Nanobody edits against a bacterial zinc-binding protein, one candidate at a time

The target is a bacterial zinc-binding protein, and the sequence used here may be only one domain of it. The binder is a nanobody of 125 residues, and both chains are numbered sequentially from their first residue. Every structure and every verdict below comes from computed interface scoring, not from a binding experiment.

Target sequence: MESSCTSGSKVLLYSCSGAANTGYLADQIARKLFADGVGKMTCLAAVGAGNSGYIEAARTADLAVVIDGCPVSCGEQIMDKLGIRHVHVSTTDFGIEKSKTAITAEVIDNVTEKVRTLICEKLKPVE

The site combines several kinds of surface. Target residues E76, D80, D93 and E121 supply negative charge, K122 and K124 positive charge, and L63, V87, V89 and L118 greasy patches. The stretch around H86 and H88 also offers exposed backbone for hydrogen bonding.

Starting nanobody: QVQLVESGGGLVQAGGSLRLSCAASGRTFSIFDMGWFRQAPGKEREFVAAINWTGGRTYYADSVKGRFTISRDNAKNTVYLQMNSLKPEDTAVYYCAAALYSTRGRYYAEGYDYWGQGTQVTVSS

Folding the sequences together gives this model.
Amino acid sequence: MESSCTSGSKVLLYSCSGAANTGYLADQIARKLFADGVGKMTCLAAVGAGNSGYIEAARTADLAVVIDGCPVSCGEQIMDKLGIRHVHVSTTDFGIEKSKTAITAEVIDNVTEKVRTLICEKLKPVE
Amino acid sequence: QVQLVESGGGLVQAGGSLRLSCAASGRTFSIFDMGWFRQAPGKEREFVAAINWTGGRTYYADSVKGRFTISRDNAKNTVYLQMNSLKPEDTAVYYCAAALYSTRGRYYAEGYDYWGQGTQVTVSS
């Protein structure tokens, strides 16, 4: 199974998305990882709003993966403000220019595979 | 397991330049956020610079902004610190560090999981 690296691990996926192409990409990466069984997509806005159950879920996950759609990095800022350990991905780091790069299925697939590799490597034991 | 080995330290005159290298081995280098710290005798280890896992974001202590540049080459599993316009106050042991997770702690030693043994930089006046 292509997603077996996360079997038995609680991986939560947070996207900070909006109307911009880079935000759409962040959303699509999270949704594809969820569809592929890599992790569960959950609500970043609830964490940012201070909802205790969502914050507790983020703190107790094996991996909280935050995918930000722009250099402002609102998802990262939310997690940092609350002191929540996370793995951070910015879609602009992959040659995707805000308001310019077309977000094709190929782009989504390519960046998703890089994020999947990151997740799998992060779940290996730290000695 | 990640092993980090710094190199490129030495003695240099004030105003000069050095380039530090940090070679990583073990786990996949390209997943780590990387940082440089320094420690002068009798002082706390202090933040110098950091770079995220893709190389797309860099961070600097105010004392080194404009003089030092952090970079990384994921194909060579190496992070660099280019140090220009060196001052005697830059004299310290420089440490390379790797972080598995992102936290507010990129500016603090506690946010890093793996450390090199350090390389001495001495800036003479």
């Amino acid at each position: 199974m292509e997603s077996s690296c996360t079997s038995g691990s609680k991986v939560l996926l947070y996207s900070c998305s909006g109307a911009a192409n880079t935000g759409y990409l962040a959303d699509q990466i999270a949704r594809k990882l969820f569809a592929d069984g890599v992790g569960k997509m959950t609500c970043l806005a609830a964490v940012g709003a201070g909802n205790s159950g969502y914050i507790e879920a983020a703190r107790t996950a094996d991996l909280a993966v935050v995918i930000d759609g722009c250099p402002v990095s609102c998802g990262e800022q939310i997690m940092d403000k609350l002191g929540i350990r996370h793995v951070h991905v910015s879609t602009t780091d992959f040659g995707i220019e805000k308001s310019k790069t077309a977000i094709t299925a190929e782009v989504i697939d390519n960046v998703t595979e890089k994020v999947r590799t990151l997740i799998c490597e992060k779940l290996k034991p730290v000695e | 397991q990640v092993q980090l080995v710094e190199s490129g330290g030495g003695l240099v005159q004030a105003g000069g330049s050095l380039r530090l290298s940090c070679a990583a081995s073990g786990r996949t280098f390209s997943i780590f956020d990387m940082g440089w710290f320094r420690q002068a005798p009798g002082k706390e280890r202090e933040f110098v610079a950091a770079i995220n896992w893709t190389g797309g974001r860099t961070y600097y202590a105010d004392s080194v902004k404009g003089r030092f540049t952090i970079s990384r080459d994921n194909a060579k599993n190496t992070v660099y610190l280019q140090m220009n316009s060196l001052k005697p106050e830059d004299t310290a042991v420089y440490y390379c560090a790797a972080a598995l997770y992102s936290t507010r702690g990129r500016y603090y030693a506690e946010g890093y999981d793996y450390w090199g043994q350090g390389t001495q930089v001495t800036v003479s006046s």

In the starting model, the binder's CDR1 (R27, T28, I31) sat near target E121 and K122. In CDR2, W53 lay against V89, F94 and L118, T54 met D93, and R57 paired with E76. In CDR3, S102 joined its backbone to that of H86, Y101 covered L63, R85 and V87, and R104 and R106 reached D80. This was the first parent sequence.

The first candidate carried R57T + Y101D + T103S. It was far inferior to the parent sequence by the score, and the model settled on no reliable arrangement, so only the old contacts can be discussed. R57 had formed a salt bridge with E76 and hydrogen bonds to S73 and the P71 backbone, while Y101 and T103 both touched R85. Uncharged T57 cannot replace that salt bridge, which may be part of the reason. The parent sequence stayed.

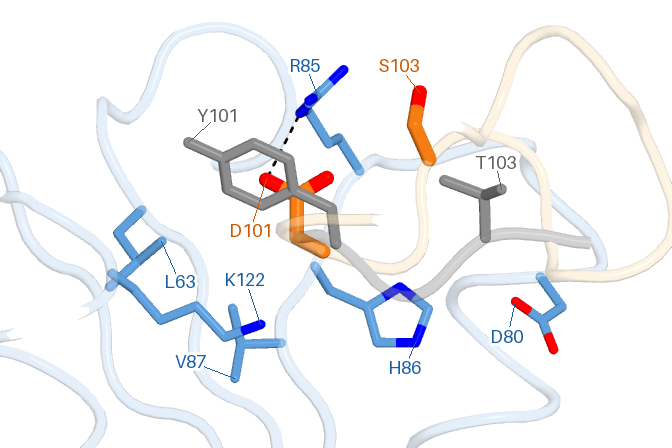
Y101D and T103S in close-up, with the old side chains gray, the new ones orange and target residues including L63, R85 and V87 blue. Only one of the repeated predictions is pictured each time, with dashes for its possible hydrogen bonds; the text goes by what most predictions agree on, which may be fewer bonds.

Next came S102Y + Y108T. The modelled interface deteriorated, so the parent sequence was kept. Y102 still paired its backbone with H86 but lost one of the hydrogen bonds there, and contacts from T28, I31 and W53 thinned out. Position 108 had no steady contact before or after. The bulk of tyrosine at 102 may have disturbed the fit.

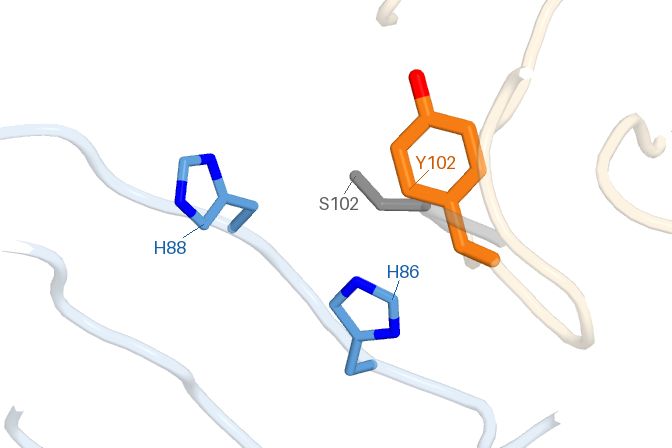
S102Y in close-up, beside target residues H86 and H88.

The next candidate combined I31L + R57K + R104N. It was predicted to be strongly deleterious and gave no trustworthy pose; nothing was carried forward. In the parent, I31 touched L118, E121 and K122, R57 held E76, and R104 bonded to D80. K57 keeps the positive charge but has fewer groups for hydrogen bonding than arginine, a possible contributor that this mixture cannot isolate.

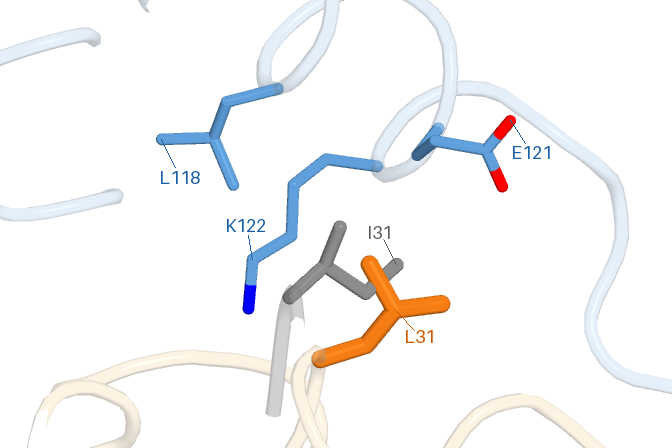
I31L in close-up, with target residues L118, E121 and K122.

T28S + I31T + W53S were then tried together. By the score this was far inferior to the parent sequence, which remained in place, and again the pose was unreliable. W53 had been the large hydrophobic contact for V89, F94 and L118, with a side-chain hydrogen bond to the H88 backbone. Small, polar S53 offers much less greasy surface, a likely part of the problem.

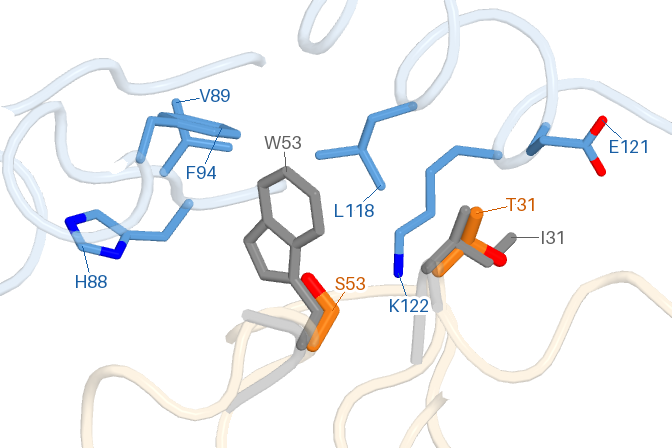
I31T and W53S in close-up, with target residues including H88, V89, F94 and L118.

T54Y + Y101S followed. The modelled interface deteriorated badly, with no dependable placement of the binder, and the parent sequence stood. T54 had been hydrogen-bonded to D93, and Y101 had covered L63, R85 and V87. Serine at 101 has no aromatic ring to cover those residues, which may have contributed, as may the much larger residue at 54.

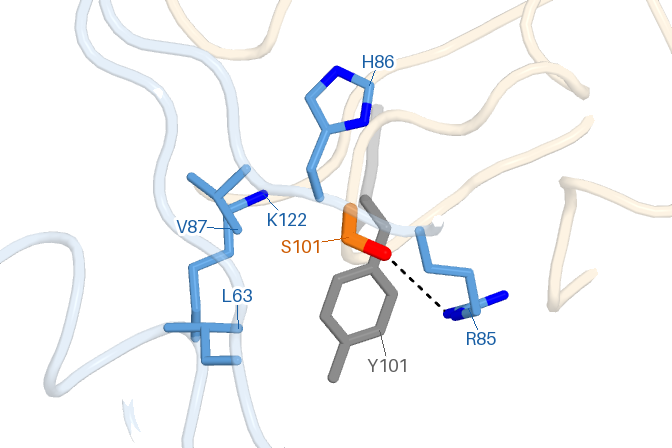
Y101S in close-up, with target residues including L63, R85 and V87.

R104H + R106Y changed two arginines facing the acidic part of the target. The pair was predicted to be neutral, about level with the parent sequence, and was not carried forward. H104 kept a side-chain hydrogen bond to the D80 backbone and touched G83. Y106 gave up the salt bridges to E76 and D80 and only grazed E76. New hydrogen bonds from Y101 to the K122 backbone and from the G105 backbone to D80 may have offset that loss.

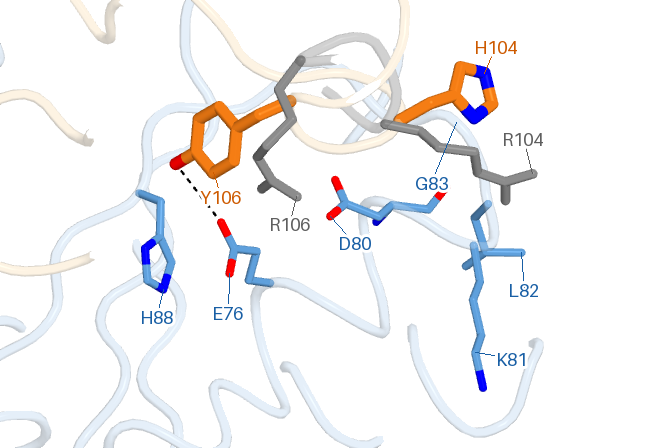
R104H and R106Y in close-up, with target residues including E76, D80 and G83.

T54V + T103E came next. The candidate was inferior by the score, and the parent sequence was retained. V54 still touched D93 but lost its hydrogen bond, as expected of a nonpolar side chain. E103 touched G83 as well as R85, so its opposite charge to R85 did not rescue the score. R104 also lost its side-chain bond to the D80 backbone.

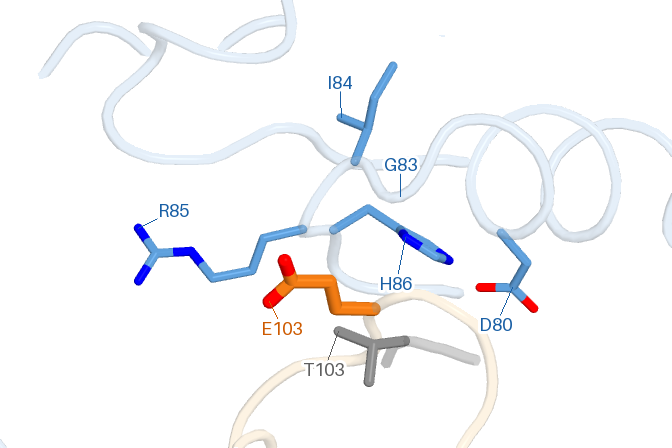
T103E in close-up, with target residues including G83 and R85.

The following candidate held R27H + F32Y + R57K. It was predicted to be strongly deleterious, without a believable pose, and was dropped. R27 had bonded to the E121 backbone, F32 had made only slight contact with K122, and R57 had held E76, S73 and the P71 backbone. This was a second poor result containing R57K, which suggests that positive charge alone may not suffice at 57, though other edits came along both times.

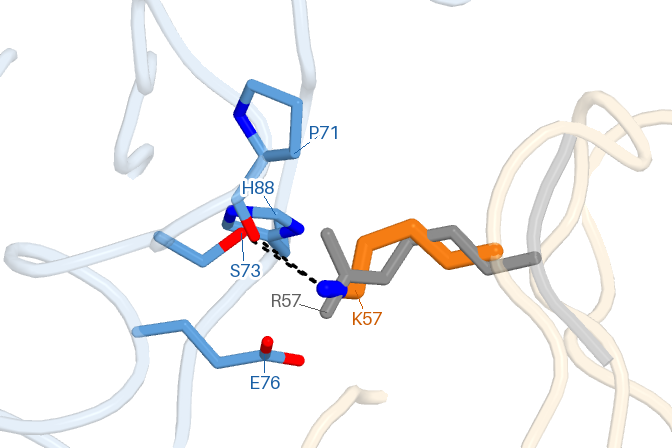
R57K in close-up, with target residues P71, S73, E76 and H88.

W53V + R57W + T103Q altered two CDR2 positions and one in CDR3. The modelled interface deteriorated severely and its arrangement was uncertain, so the parent sequence stayed. V53 is still hydrophobic but much smaller than tryptophan, while W57 has no charge to offer E76. Either could have hurt; the combination does not say which.

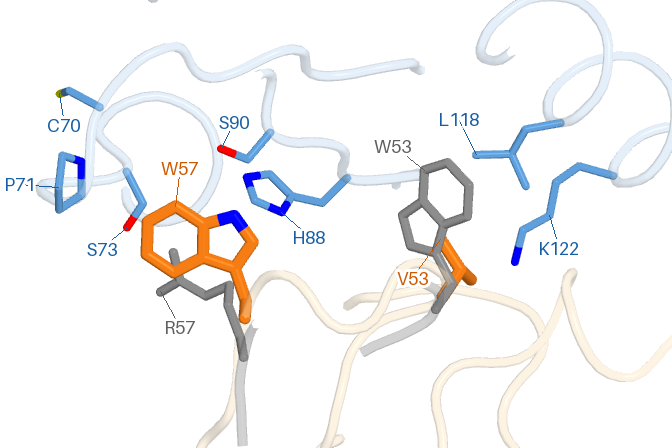
W53V and R57W in close-up, with target residues including P71, S73, H88 and L118.

I31T + L100D + S102L were then introduced together. This candidate was far superior by the score, and all three edits entered the parent sequence. T31 kept its backbone hydrogen bond to K122 and its contacts with L118 and E121. D100 kept its backbone bond to K122 and added a salt bridge, and L102 preserved the backbone pairing with H86. Opposite charges at D100 and K122 are a plausible contributor, but the gain belongs to the set.

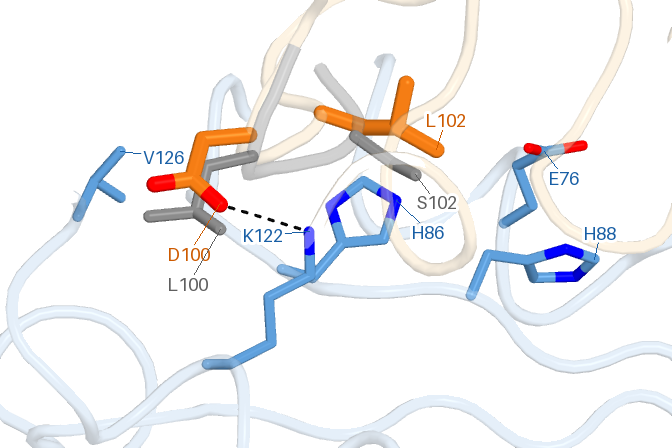
L100D and S102L in close-up, with target residues including H86, H88 and K122.

T31I + L102S undid two of those edits, leaving only D100 different from the starting nanobody. It was predicted to be strongly deleterious, and T31 and L102 were kept. I31 regained contact with K122 and S102 still paired with H86, but the D100 salt bridge disappeared and Y101 lost L63 and V87. So D100 alone did not carry the earlier gain; T31, L102 or both mattered in that setting.

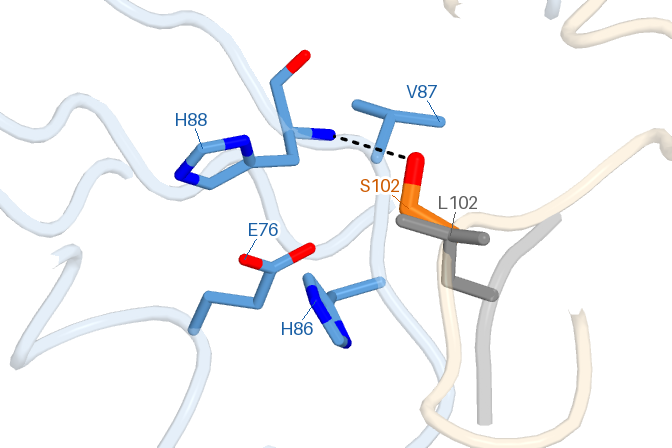
L102S in close-up, with target residues E76, H86, V87 and H88.

G56A + D100F came next. The modelled interface improved, and both edits joined the parent sequence. A56 gained a firmer contact with D93, where glycine had made only a slight one. F100 gave up the salt bridge but kept the backbone bond to K122 and lay against that lysine. A broad aromatic surface may suit K122 here, although A56 shares the credit.

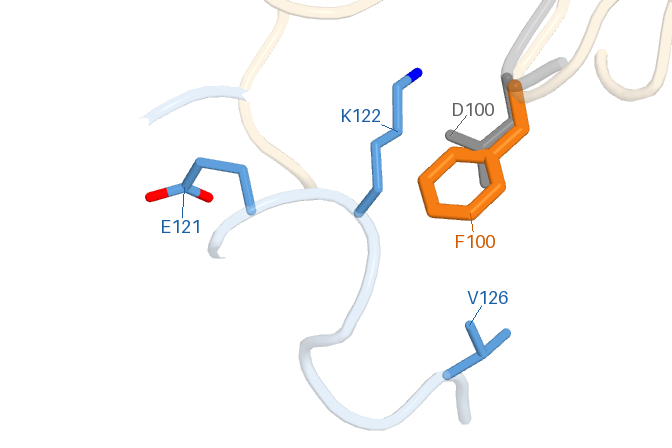
D100F in close-up, with target residues E121, K122 and V126.

T54V + F100D + G105K followed. The candidate was far inferior by the score and was rejected. V54 lost the hydrogen bond to D93, K105 lost the backbone bond to D80, and R27 and T28 lost their bonds around E121 and K124. D100 regained its salt bridge with K122, yet that evidently did not make up for the rest.

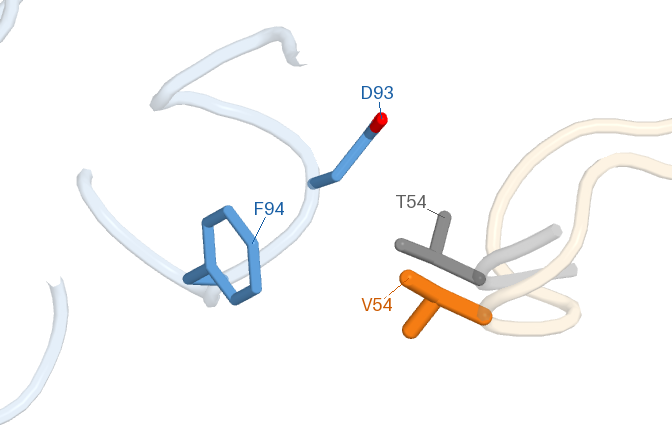
T54V in close-up, with target residues D93 and F94.

F100N + R106T were tested as a pair. They were predicted to be strongly deleterious, with no reliable pose, and the parent sequence continued. F100 had rested on K122, and R106 had formed a salt bridge with E76. N100 lacks the aromatic surface and T106 lacks the charge; either loss may have contributed.

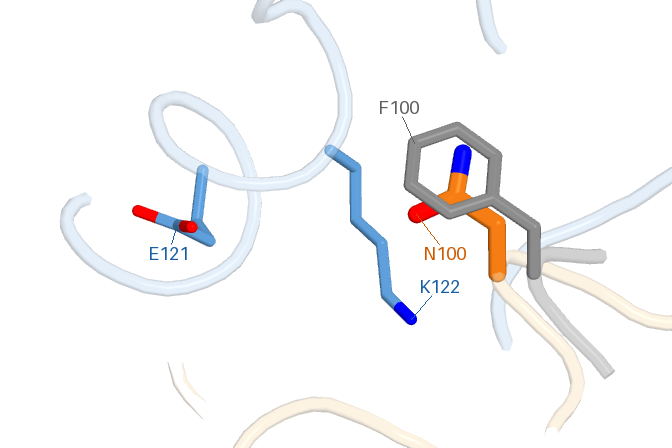
F100N in close-up, with target residues E121 and K122.

T54S + F100R + L102Y gave a more contact-rich loop. Even so, the modelled interface deteriorated sharply, and none of the edits was kept. R100 bonded to the backbones of E121, K122 and K124 and touched V126, but it placed positive charge near two lysines, a possible cost. S54 kept its bond to D93, Y102 lost one bond to H86, and R27 and T28 lost theirs.

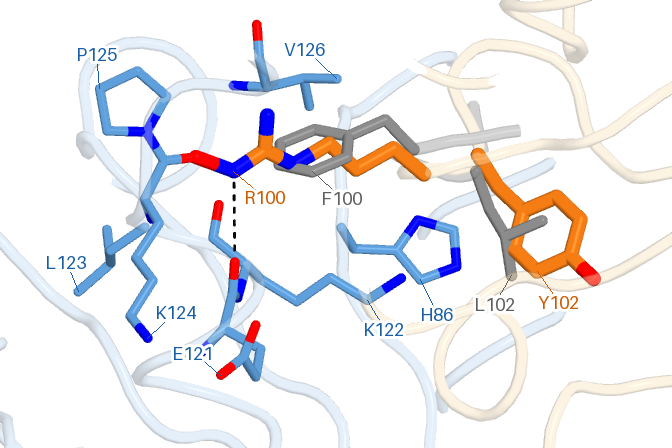
F100R and L102Y in close-up, with target residues including H86, K122, K124 and V126.

W53L + L102S + T103Y were combined next. This candidate was superior by the score, and all three edits were carried forward. L53 kept contact with L118 but lost F94 and the bond to the H88 backbone. S102 preserved the pairing with H86, and Y103 reached R85 as well as G83. R57 also gained a salt bridge with E76. The larger aromatic side chain at 103 may have helped, but no variant isolates it.

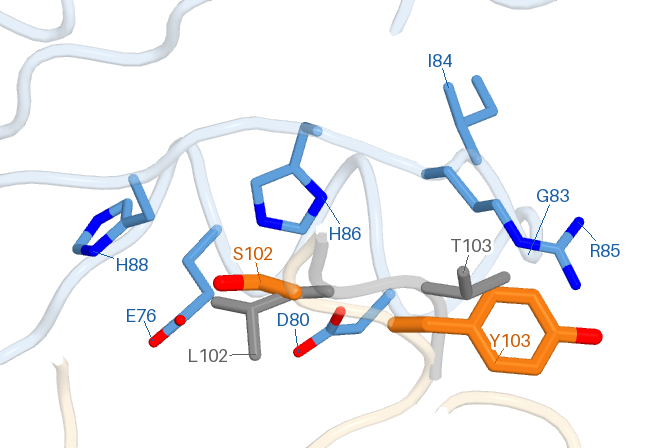
L102S and T103Y in close-up, with target residues including G83, R85 and H86.

A99D + F100E + E110W came after that. The set was predicted to be strongly deleterious, gave no dependable pose and was discarded. A99 had made slight contact with K122, and E110 with R85. Two new acids near K122 might have looked favorable by charge, so the contacts do not explain the result, though F100E did remove the aromatic surface.

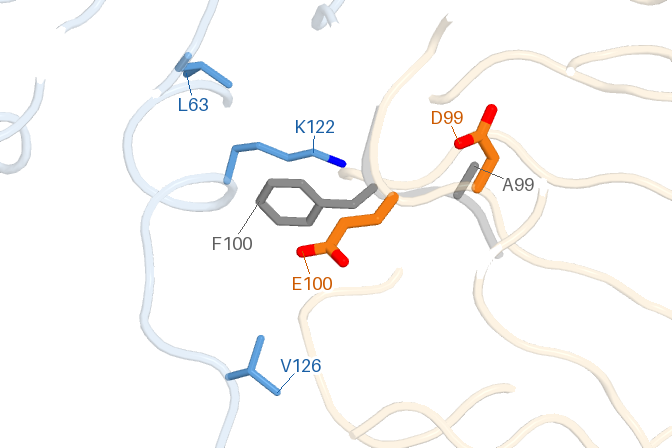
A99D and F100E in close-up, with target residues L63, K122 and V126.

N52S + L53S + Y103T made three side chains smaller. The modelled interface deteriorated strongly, and the parent sequence was left unchanged. S52 lost the hydrogen bond to D93, S53 only brushed L118, and T103 left G83 and R85 for a slight touch of D80. R57 also lost its salt bridge with E76. Less side-chain surface at all three positions is a reasonable, if shared, explanation.

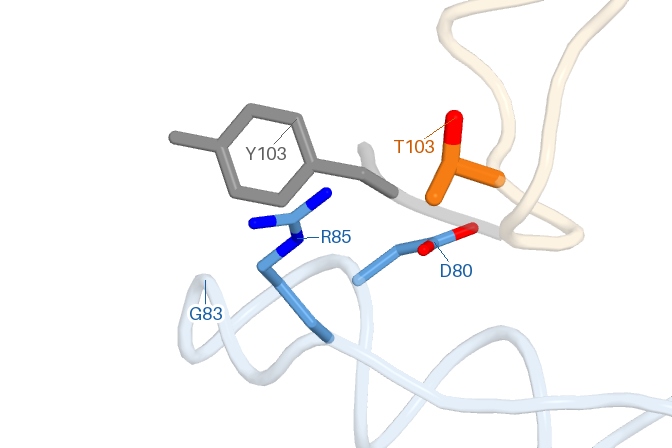
Y103T in close-up, with target residues D80, G83 and R85.

The best design overall was therefore the parent sequence carrying I31T, W53L, G56A, L100F and T103Y relative to the start, with S102 back to its original serine. It was far superior to the starting nanobody by the score, and its modelled interface was confident.

Final nanobody: QVQLVESGGGLVQAGGSLRLSCAASGRTFSTFDMGWFRQAPGKEREFVAAINLTGARTYYADSVKGRFTISRDNAKNTVYLQMNSLKPEDTAVYYCAAAFYSYRGRYYAEGYDYWGQGTQVTVSS

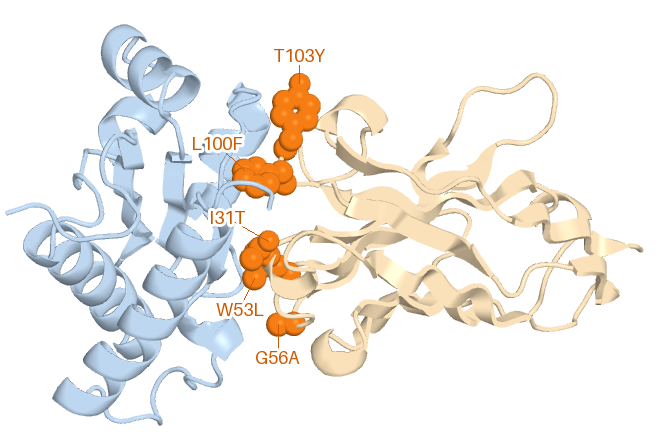
The whole final complex, with the target pale blue, the binder pale orange and the side chains that differ from the start shown as orange spheres.

What does this target want from a binder? The predictions favor arginine at 57, facing E76 and D93: threonine, lysine and tryptophan there all appeared in strongly inferior candidates, though never alone. At 53 they favor a sizeable hydrophobic residue against L118; tryptophan and leucine both served, while serine and valine appeared only in failures. At 100, phenylalanine over K122 was the best choice seen, and candidates replacing it with aspartate, asparagine, arginine or glutamate all fell well behind.

Position 102 mainly supplies backbone pairing with H86. Serine and leucine were both workable, depending on their neighbors, but tyrosine was in inferior candidates both times. Y101 is best left as a tyrosine over R85 and V87, and tyrosine at 103 looks useful beside G83 and R85. Keeping N52 and T54 near D93 is also favored, since every candidate that changed either one lost ground. R106 facing E76 is less clear-cut: one replacement was part of a neutral pair, another of a poor one. Above all, avoid trimming several contact residues at once, and do not count a new salt bridge or extra contacts as a gain in themselves.